# Designing a minibinder against YceD

The target is large ribosomal RNA subunit accumulation protein YceD, from Pseudomonadota.

Target sequence: MLGGWPATVDPIQLADKGERLTAEAPVGSLSRLAEACLDPEGSVMIDLSFERSGGDGLRIMHGTVQTRVRLTCQRCLEPMEADLRAEPYLVLLRPGEHPELVEAGEARVFDRPVPLSELVEDELLLVLPMVPMHARDRCRAGKAVRDGSDKRDAGRPNPFAILGSLKRPDR

Starting minibinder: GRREERERELLEIFKRLYQRLMQAYKKQLERLLRFKKKGKSEASAEYRKSIKRRAYKRFYEQFFEQFEERFLELLRR

Predicted starting complex, target first:
């Protein structure tokens, strides 16, 4: 365990050494993430393993990135808490290696060390809800009666099928 | 008729939701790519491509989920 929050990391080197990075940082120290949140409260916790995979020696980063942040509900405009959890699986490539040949998951080419905050924020921003809202029953504005959420099963209409009929030939 | 009125209402819901989510997507993409200028290296270009692809996938997933919910809600009225 590397302890602390290193400002920069070399993912290729970490994978060659088989390192595990367990660390914590305040949300407020992660500027892209904090800008998306109602306030800078909370901590980001990471547990990332960098290793050479199996017989191919393919370098991977995998693990968890998680936090609890405060957001503004876009339904009622009141504060809400959101648990964000990413489970990255990223193939780590050197320059000249072919990212298009990675069939499963995502790949990234690293030609130099990168900020750890960049890696972590990428994962969290990609799971951040674009329109945050309370669960339907916890939002004052969303306290419409009737909650039939368990009725959603196979055989529902395909809402995108209607889009074909919206284009009229009359121009 | 009534079918034409429902189709018009559904189109308006689609347009409004799409615009709302598209604006949120653009802001999120700007956050993701902040300080990631037009780097000349292969690594920088591939990174930007990957981020854009992943963000668009998230946009599509959230739009589909929210539109399906609104569509089913409309069918109940």
């Amino acid at each position: 365990m590397l302890g602390g929050w290193p400002a920069t990391v070399d993912p290729i080197q970490l994978a060659d050494k088989g390192e595990r990075l367990t660390a914590e940082a305040p949300v407020g120290s992660l500027s892209r993430l904090a800008e998306a949140c109602l306030d800078p409260e909370g901590s980001v916790m990471i547990d990332l393993s960098f290793e050479r995979s199996g017989g191919d020696g393919l370098r991977i980063m995998h693990g968890t990135v998680q936090t609890r942040v405060r957001l503004t509900c876009q339904r009622c405009l009141e504060p809400m808490e959101a648990d964000l959890r990413a489970e990255p699986y990223l193939v780590l490539l050197r320059p000249g290696e072919h990212p298009e040949l990675v069939e499963a998951g995502e790949a990234r080419v690293f030609d130099r060390p990168v900020p750890l905050s960049e890696l972590v924020e990428d994962e969290l921003l990609l799971v951040l809800p674009m329109v945050p809202m309370h669960a339907r029953d916890r939002c004052r504005a969303g306290k419409a009666v009737r909650d039939g959420s368990d009725k959603r099963d196979a055989g529902r209409p395909n809402p995108f099928a209607i889009l074909g009929s919206l284009k009229r030939p009359d121009r | 008729g009534r079918r034409e009125e429902r189709e018009r209402e559904l189109l308006e819901i689609f347009k409004r939701l799409y615009q709302r989510l598209m604006q949120a997507y653009k802001k999120q993409l700007e956050r993701l790519l902040r300080f990631k200028k037009k780097g000349k290296s292969e690594a920088s270009a591939e990174y930007r491509k990957s981020i854009k692809r992943r963000a668009y996938k998230r946009f599509y997933e959230q739009f589909f989920e929210q539109f399906e919910e609104r569509f089913l809600e409309l069918l109940r009225r």

All structures, gains, losses and neutral effects here are computed estimates, not measurements.

## Trial 1

Q: What does R58D+F63Y+L75W do in the binder's second helix?

A: It is predicted to be severely damaging, and is dropped. Arg58 originally hydrogen-bonds to the backbone of target Leu126 and Val127, which short, acidic aspartate probably cannot replicate. The variant cannot be placed reliably, so the cause remains uncertain.

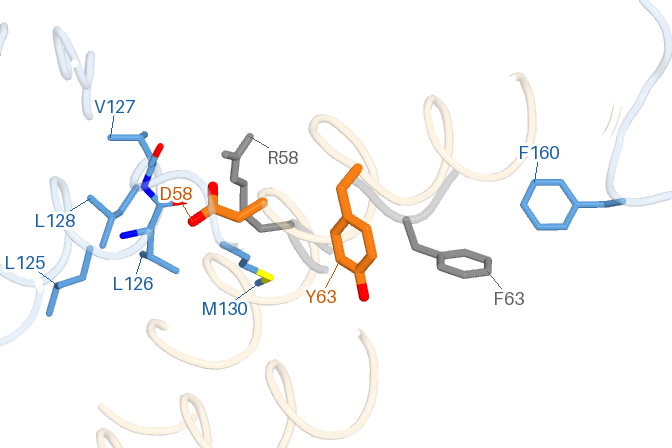
R58D+F63Y, overlaid on the earlier pose near target Leu126, Val127 and Phe160, with old side chains gray, new ones orange and target residues blue. Here and below, any dashes link polar atoms that lie close in one sampled model; a bond that most other predictions lack is treated as absent in the text.

## Trial 2

Q: How does A55L+F63N fare in the second helix?

A: It is predicted to be tolerated, but is not kept. Leu55 settles against target Leu126 and Met130, which alanine only grazes. The binder shifts and loses other contacts, perhaps offsetting this hydrophobic gain.

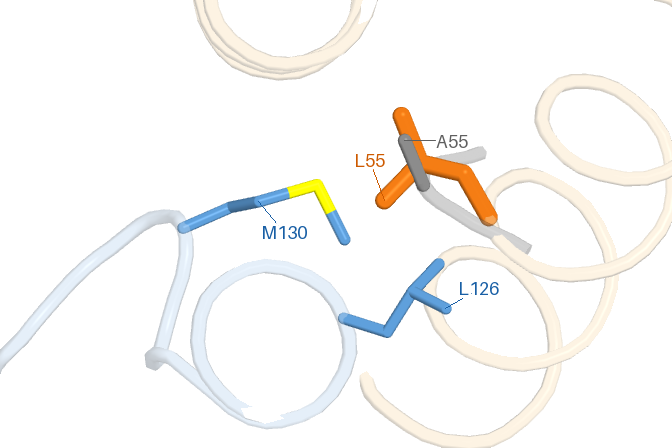
A55L beside target Leu126 and Met130.

## Trial 3

Q: What about E7I+F14Y+F71L, spanning both helices?

A: Predicted binding is unchanged, and the starting design stays. Position 14 loses target Leu163, while position 71 trades target Pro157, Pro159 and Ile162 for Phe160. These particular contacts appear dispensable.

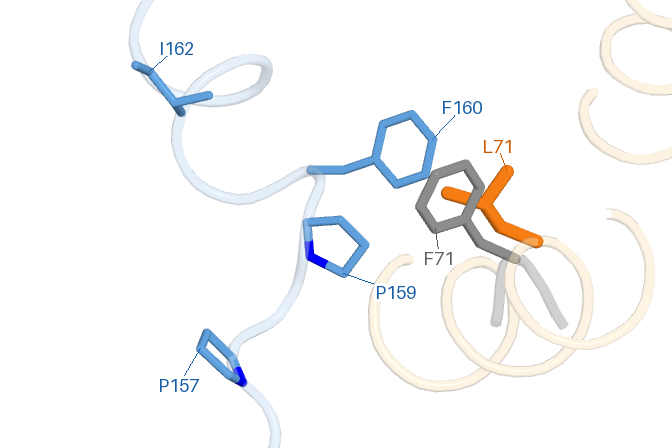
F71L with target Pro157, Pro159, Phe160 and Ile162.

## Trial 4

Q: What follows from L10F+E46Q, one swap per helix?

A: The pair is predicted to be tolerated, and is set aside. Position 10 loses target Ile162, and the now uncharged position 46 moves from target Pro99 to Val102 and Val109.

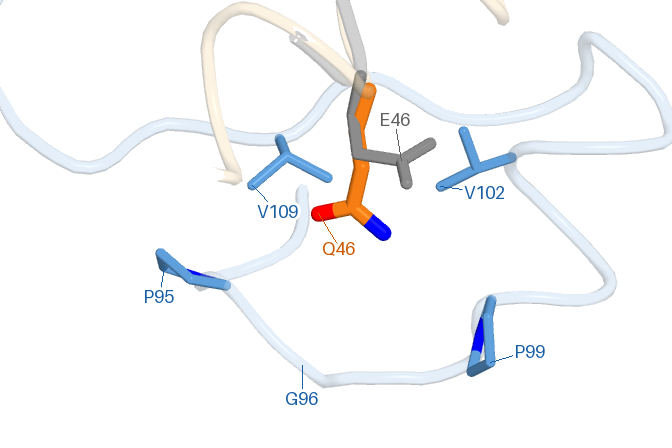
E46Q with target Pro99, Val102 and Val109.

## Trial 5

Q: How does L21Y+A24L+Y47D fare across the two helices?

A: The predicted effect is neutral, so nothing carries forward. Tyr21 keeps target Val131 but loses Met130. Asp47 forms a salt bridge with target Arg108, yet sits near acidic Glu118 and Asp122, so attraction and repulsion may cancel.

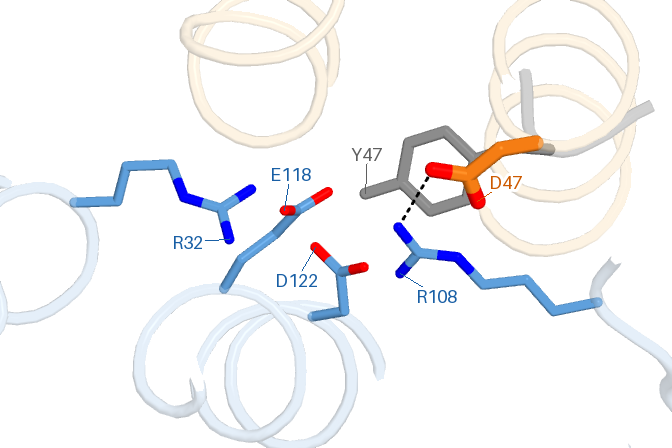
Y47D with target Arg108, Glu118 and Asp122.

## Trial 6

Q: What does Q28R+Q66K do, with one swap in each helix?

A: It is predicted to improve binding, and becomes the best design so far. Gln28 hydrogen-bonds to the backbone of target Leu125; arginine also reaches those of Leu128 and Pro129. Its long, donor-rich side chain suits backbone carbonyls. Lys66, like glutamine, only brushes target Val131 and Met133. Arg28 is the likelier contributor, though neither swap is tested alone.

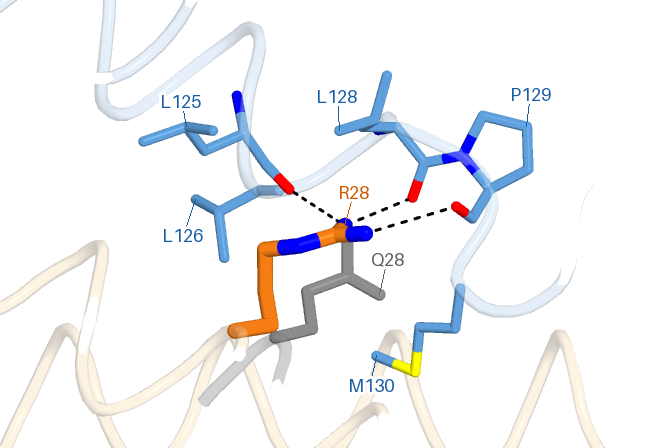
Q28R with target Leu125, Leu128, Pro129 and Met130.

## Trial 7

Q: What happens with L21A+R28E in the first helix, plus R76L in the second?

A: The set is predicted to impair binding sharply, and is discarded. Ala21 loses target Val131, and Glu28, a poor partner for carbonyls, loses arginine's backbone hydrogen bonds. These losses probably outweigh removing Arg76's positive charge from beside target Arg136.

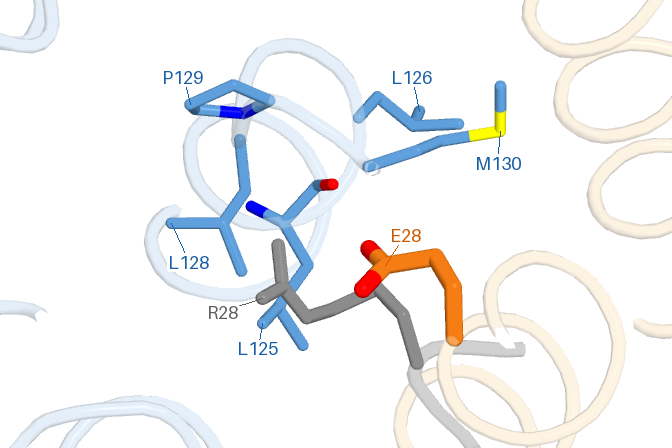
R28E with target Leu125, Leu128 and Pro129.

## Trial 8

Q: And L32R in the first helix, with K49R+R58E in the second?

A: This is predicted to be highly damaging, and is rejected. Beforehand, binder Leu32 rests against target Asp122, Leu125 and Leu126, while Arg58 bonds to the target's Leu126 backbone. Charging the former or reversing the latter's charge could disrupt this patch, but no dependable complex emerges to show it.

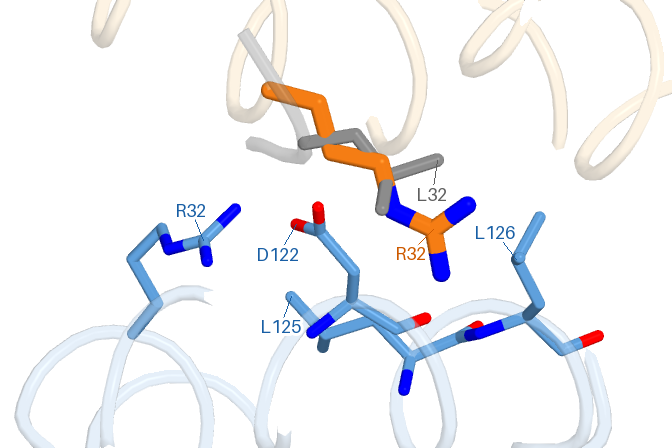
L32R, overlaid on the earlier pose beside target Arg32, Asp122, Leu125 and Leu126.

## Trial 9

Q: What does R70E+E73Y do late in the second helix?

A: Predicted binding holds steady, and the pair is not adopted. Glu70 gains a salt bridge to target Arg136, and Tyr73 leans on the same residue. Contacts lost elsewhere as the binder shifts may cancel the benefit.

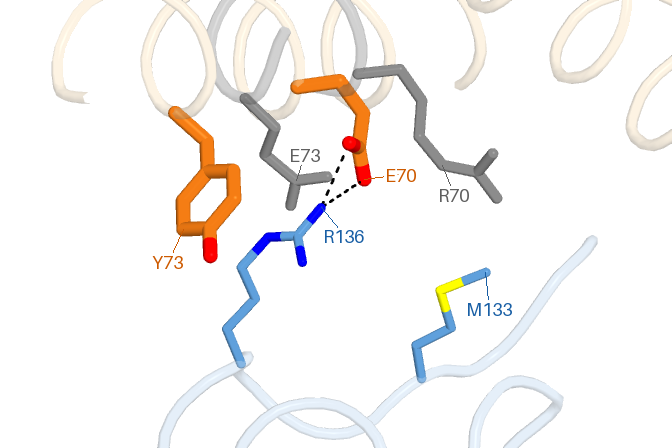
R70E+E73Y near target Met133 and Arg136.

## Trial 10

Q: How does Y47G+R53M+F67K fare in the second helix?

A: It is predicted to impair binding greatly, and is dropped. Gly47 gives up tyrosine's contacts with target Arg108 and Asp122, and glycine may also destabilize the helix. Position 53 moves from target Ala104 and Gly105 to Val102 and Glu103, while position 67 loses target Pro159. Their individual effects cannot be separated.

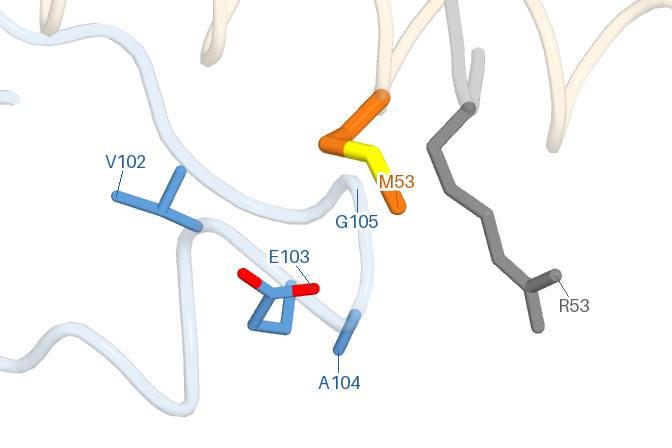
R53M with target Val102, Glu103, Ala104 and Gly105.

## Trial 11

Q: What comes of E7R+Y25F+R31L in the first helix?

A: These swaps are predicted to be tolerated, but are not retained. Phe25 still meets target Met130, suggesting tyrosine's hydroxyl is unnecessary. Leu31 keeps arginine's neighbors but loses its salt bridge to target Glu35, apparently at little cost.

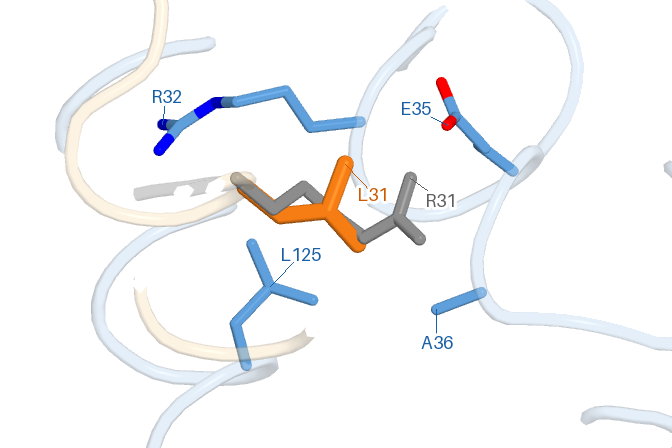
R31L with target Arg32, Glu35, Ala36 and Leu125.

## Trial 12

Q: What about R28Y+I51Y, one in each helix?

A: The pair is predicted to be very damaging, and is discarded. Tyr28 keeps the backbone hydrogen bond to target Leu125 but loses those to Leu128 and Pro129. Tyr51 adds one to target Asp122's backbone, yet the binder shifts and sheds other contacts. The bulky rings may fit poorly here.

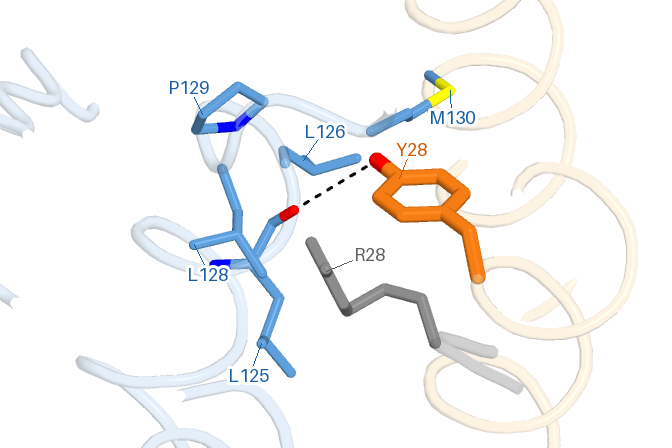
R28Y with target Leu125, Leu128, Pro129 and Met130.

## Trial 13

Q: What does E68W+R70Q change in the second helix?

A: Predicted binding stays level, so the best design so far stands. Trp68 trades a salt bridge with target Arg156 for broader contact along Arg156, Pro157 and Pro159. Position 70 has no stable partner before or after.

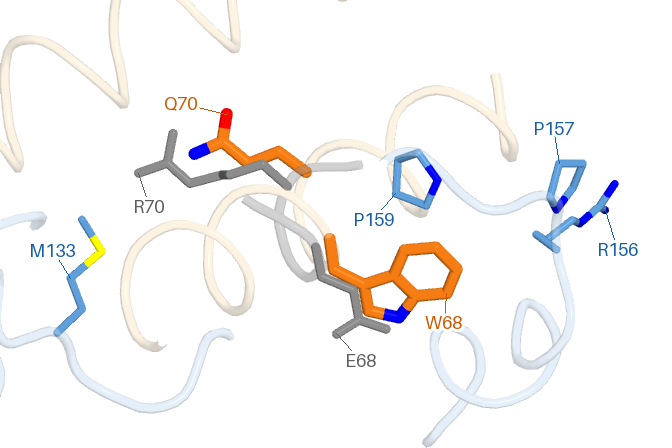
E68W+R70Q near target Arg156, Pro157 and Pro159.

## Trial 14

Q: How does K27E in the first helix fare with Y47L+Q62E in the second?

A: The combination is predicted to be advantageous, and becomes the best design so far. Position 62 exchanges a backbone hydrogen bond with target Leu128 for one with Val131, keeping the one to Met130. A carboxylate plausibly suits backbone NH groups in this loop. Leu47 keeps target Arg108 but loses Asp122, and position 27 makes no lasting contact either way. No swap can be credited alone.

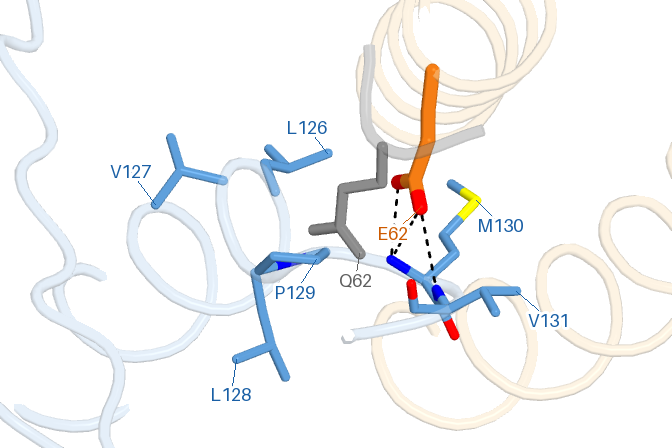
Q62E with target Leu128, Pro129, Met130 and Val131.

## Trial 15

Q: What does L21F+Y25I do in the first helix?

A: It is predicted to be tolerated, and is not kept. Both positions still touch target Met130, and Phe21 also retains target Val131, suggesting this surface accepts varied hydrophobic shapes.

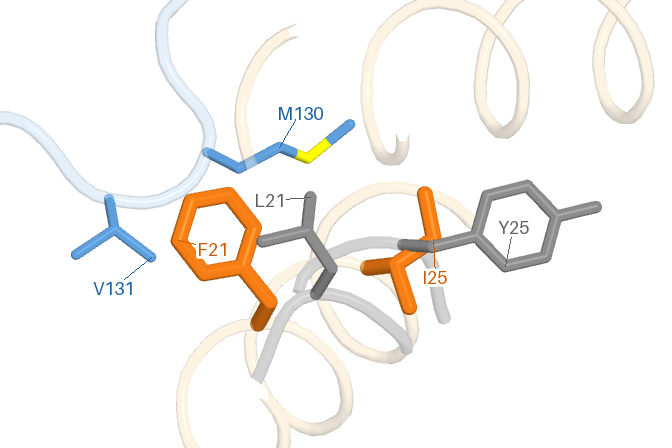
L21F+Y25I beside target Met130 and Val131.

## The resulting design

The best design overall comes from trial 14 and carries K27E+Q28R+Y47L+Q62E+Q66K. It is predicted to bind better than the start, with a confidently modelled interface.

Final sequence: GRREERERELLEIFKRLYQRLMQAYKERLERLLRFKKKGKSEASAELRKSIKRRAYKRFYEEFFEKFEERFLELLRR

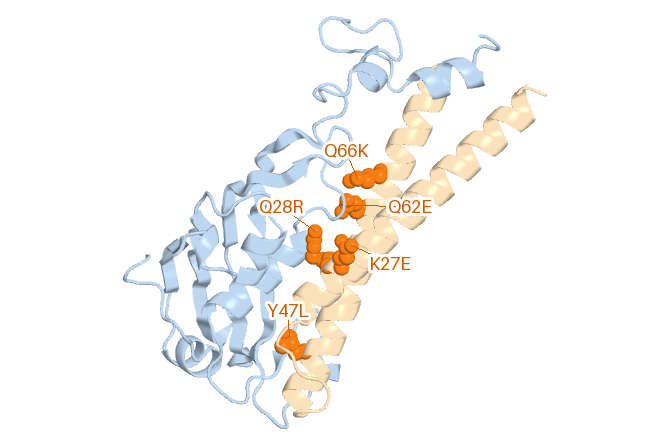
The final complex, with the target pale blue, the binder pale orange and changed side chains as orange spheres.

## What this target wants

The predictions favor a binder gripping the target from Asp122 to Val131, although combined swaps make each position's role an inference.

For backbone hydrogen bonds, they favor binder Arg28 against target Leu125, Leu128 and Pro129, Arg58 against target Leu126 and Val127, and Glu62 against target Met130 and Val131. In the final model, binder Lys66 also bonds to the backbone of target Val131.

Around these bonds, they favor sizeable hydrophobic or aromatic side chains at binder positions 21 and 25, covering target Met130 and Val131, and retaining binder Leu32 against target Leu125 and Leu126. Binder position 47, beside target Arg108, accepts leucine, tyrosine or aspartate. Extra contacts with target Arg136 or the stretch from Arg156 onward bring no clear predicted gain.

The predictions argue against acidic residues at binder positions 28 and 58, tyrosines at 28 and 51, arginine at 32, alanine at 21 and glycine at 47, each seen only in combinations that fare much worse.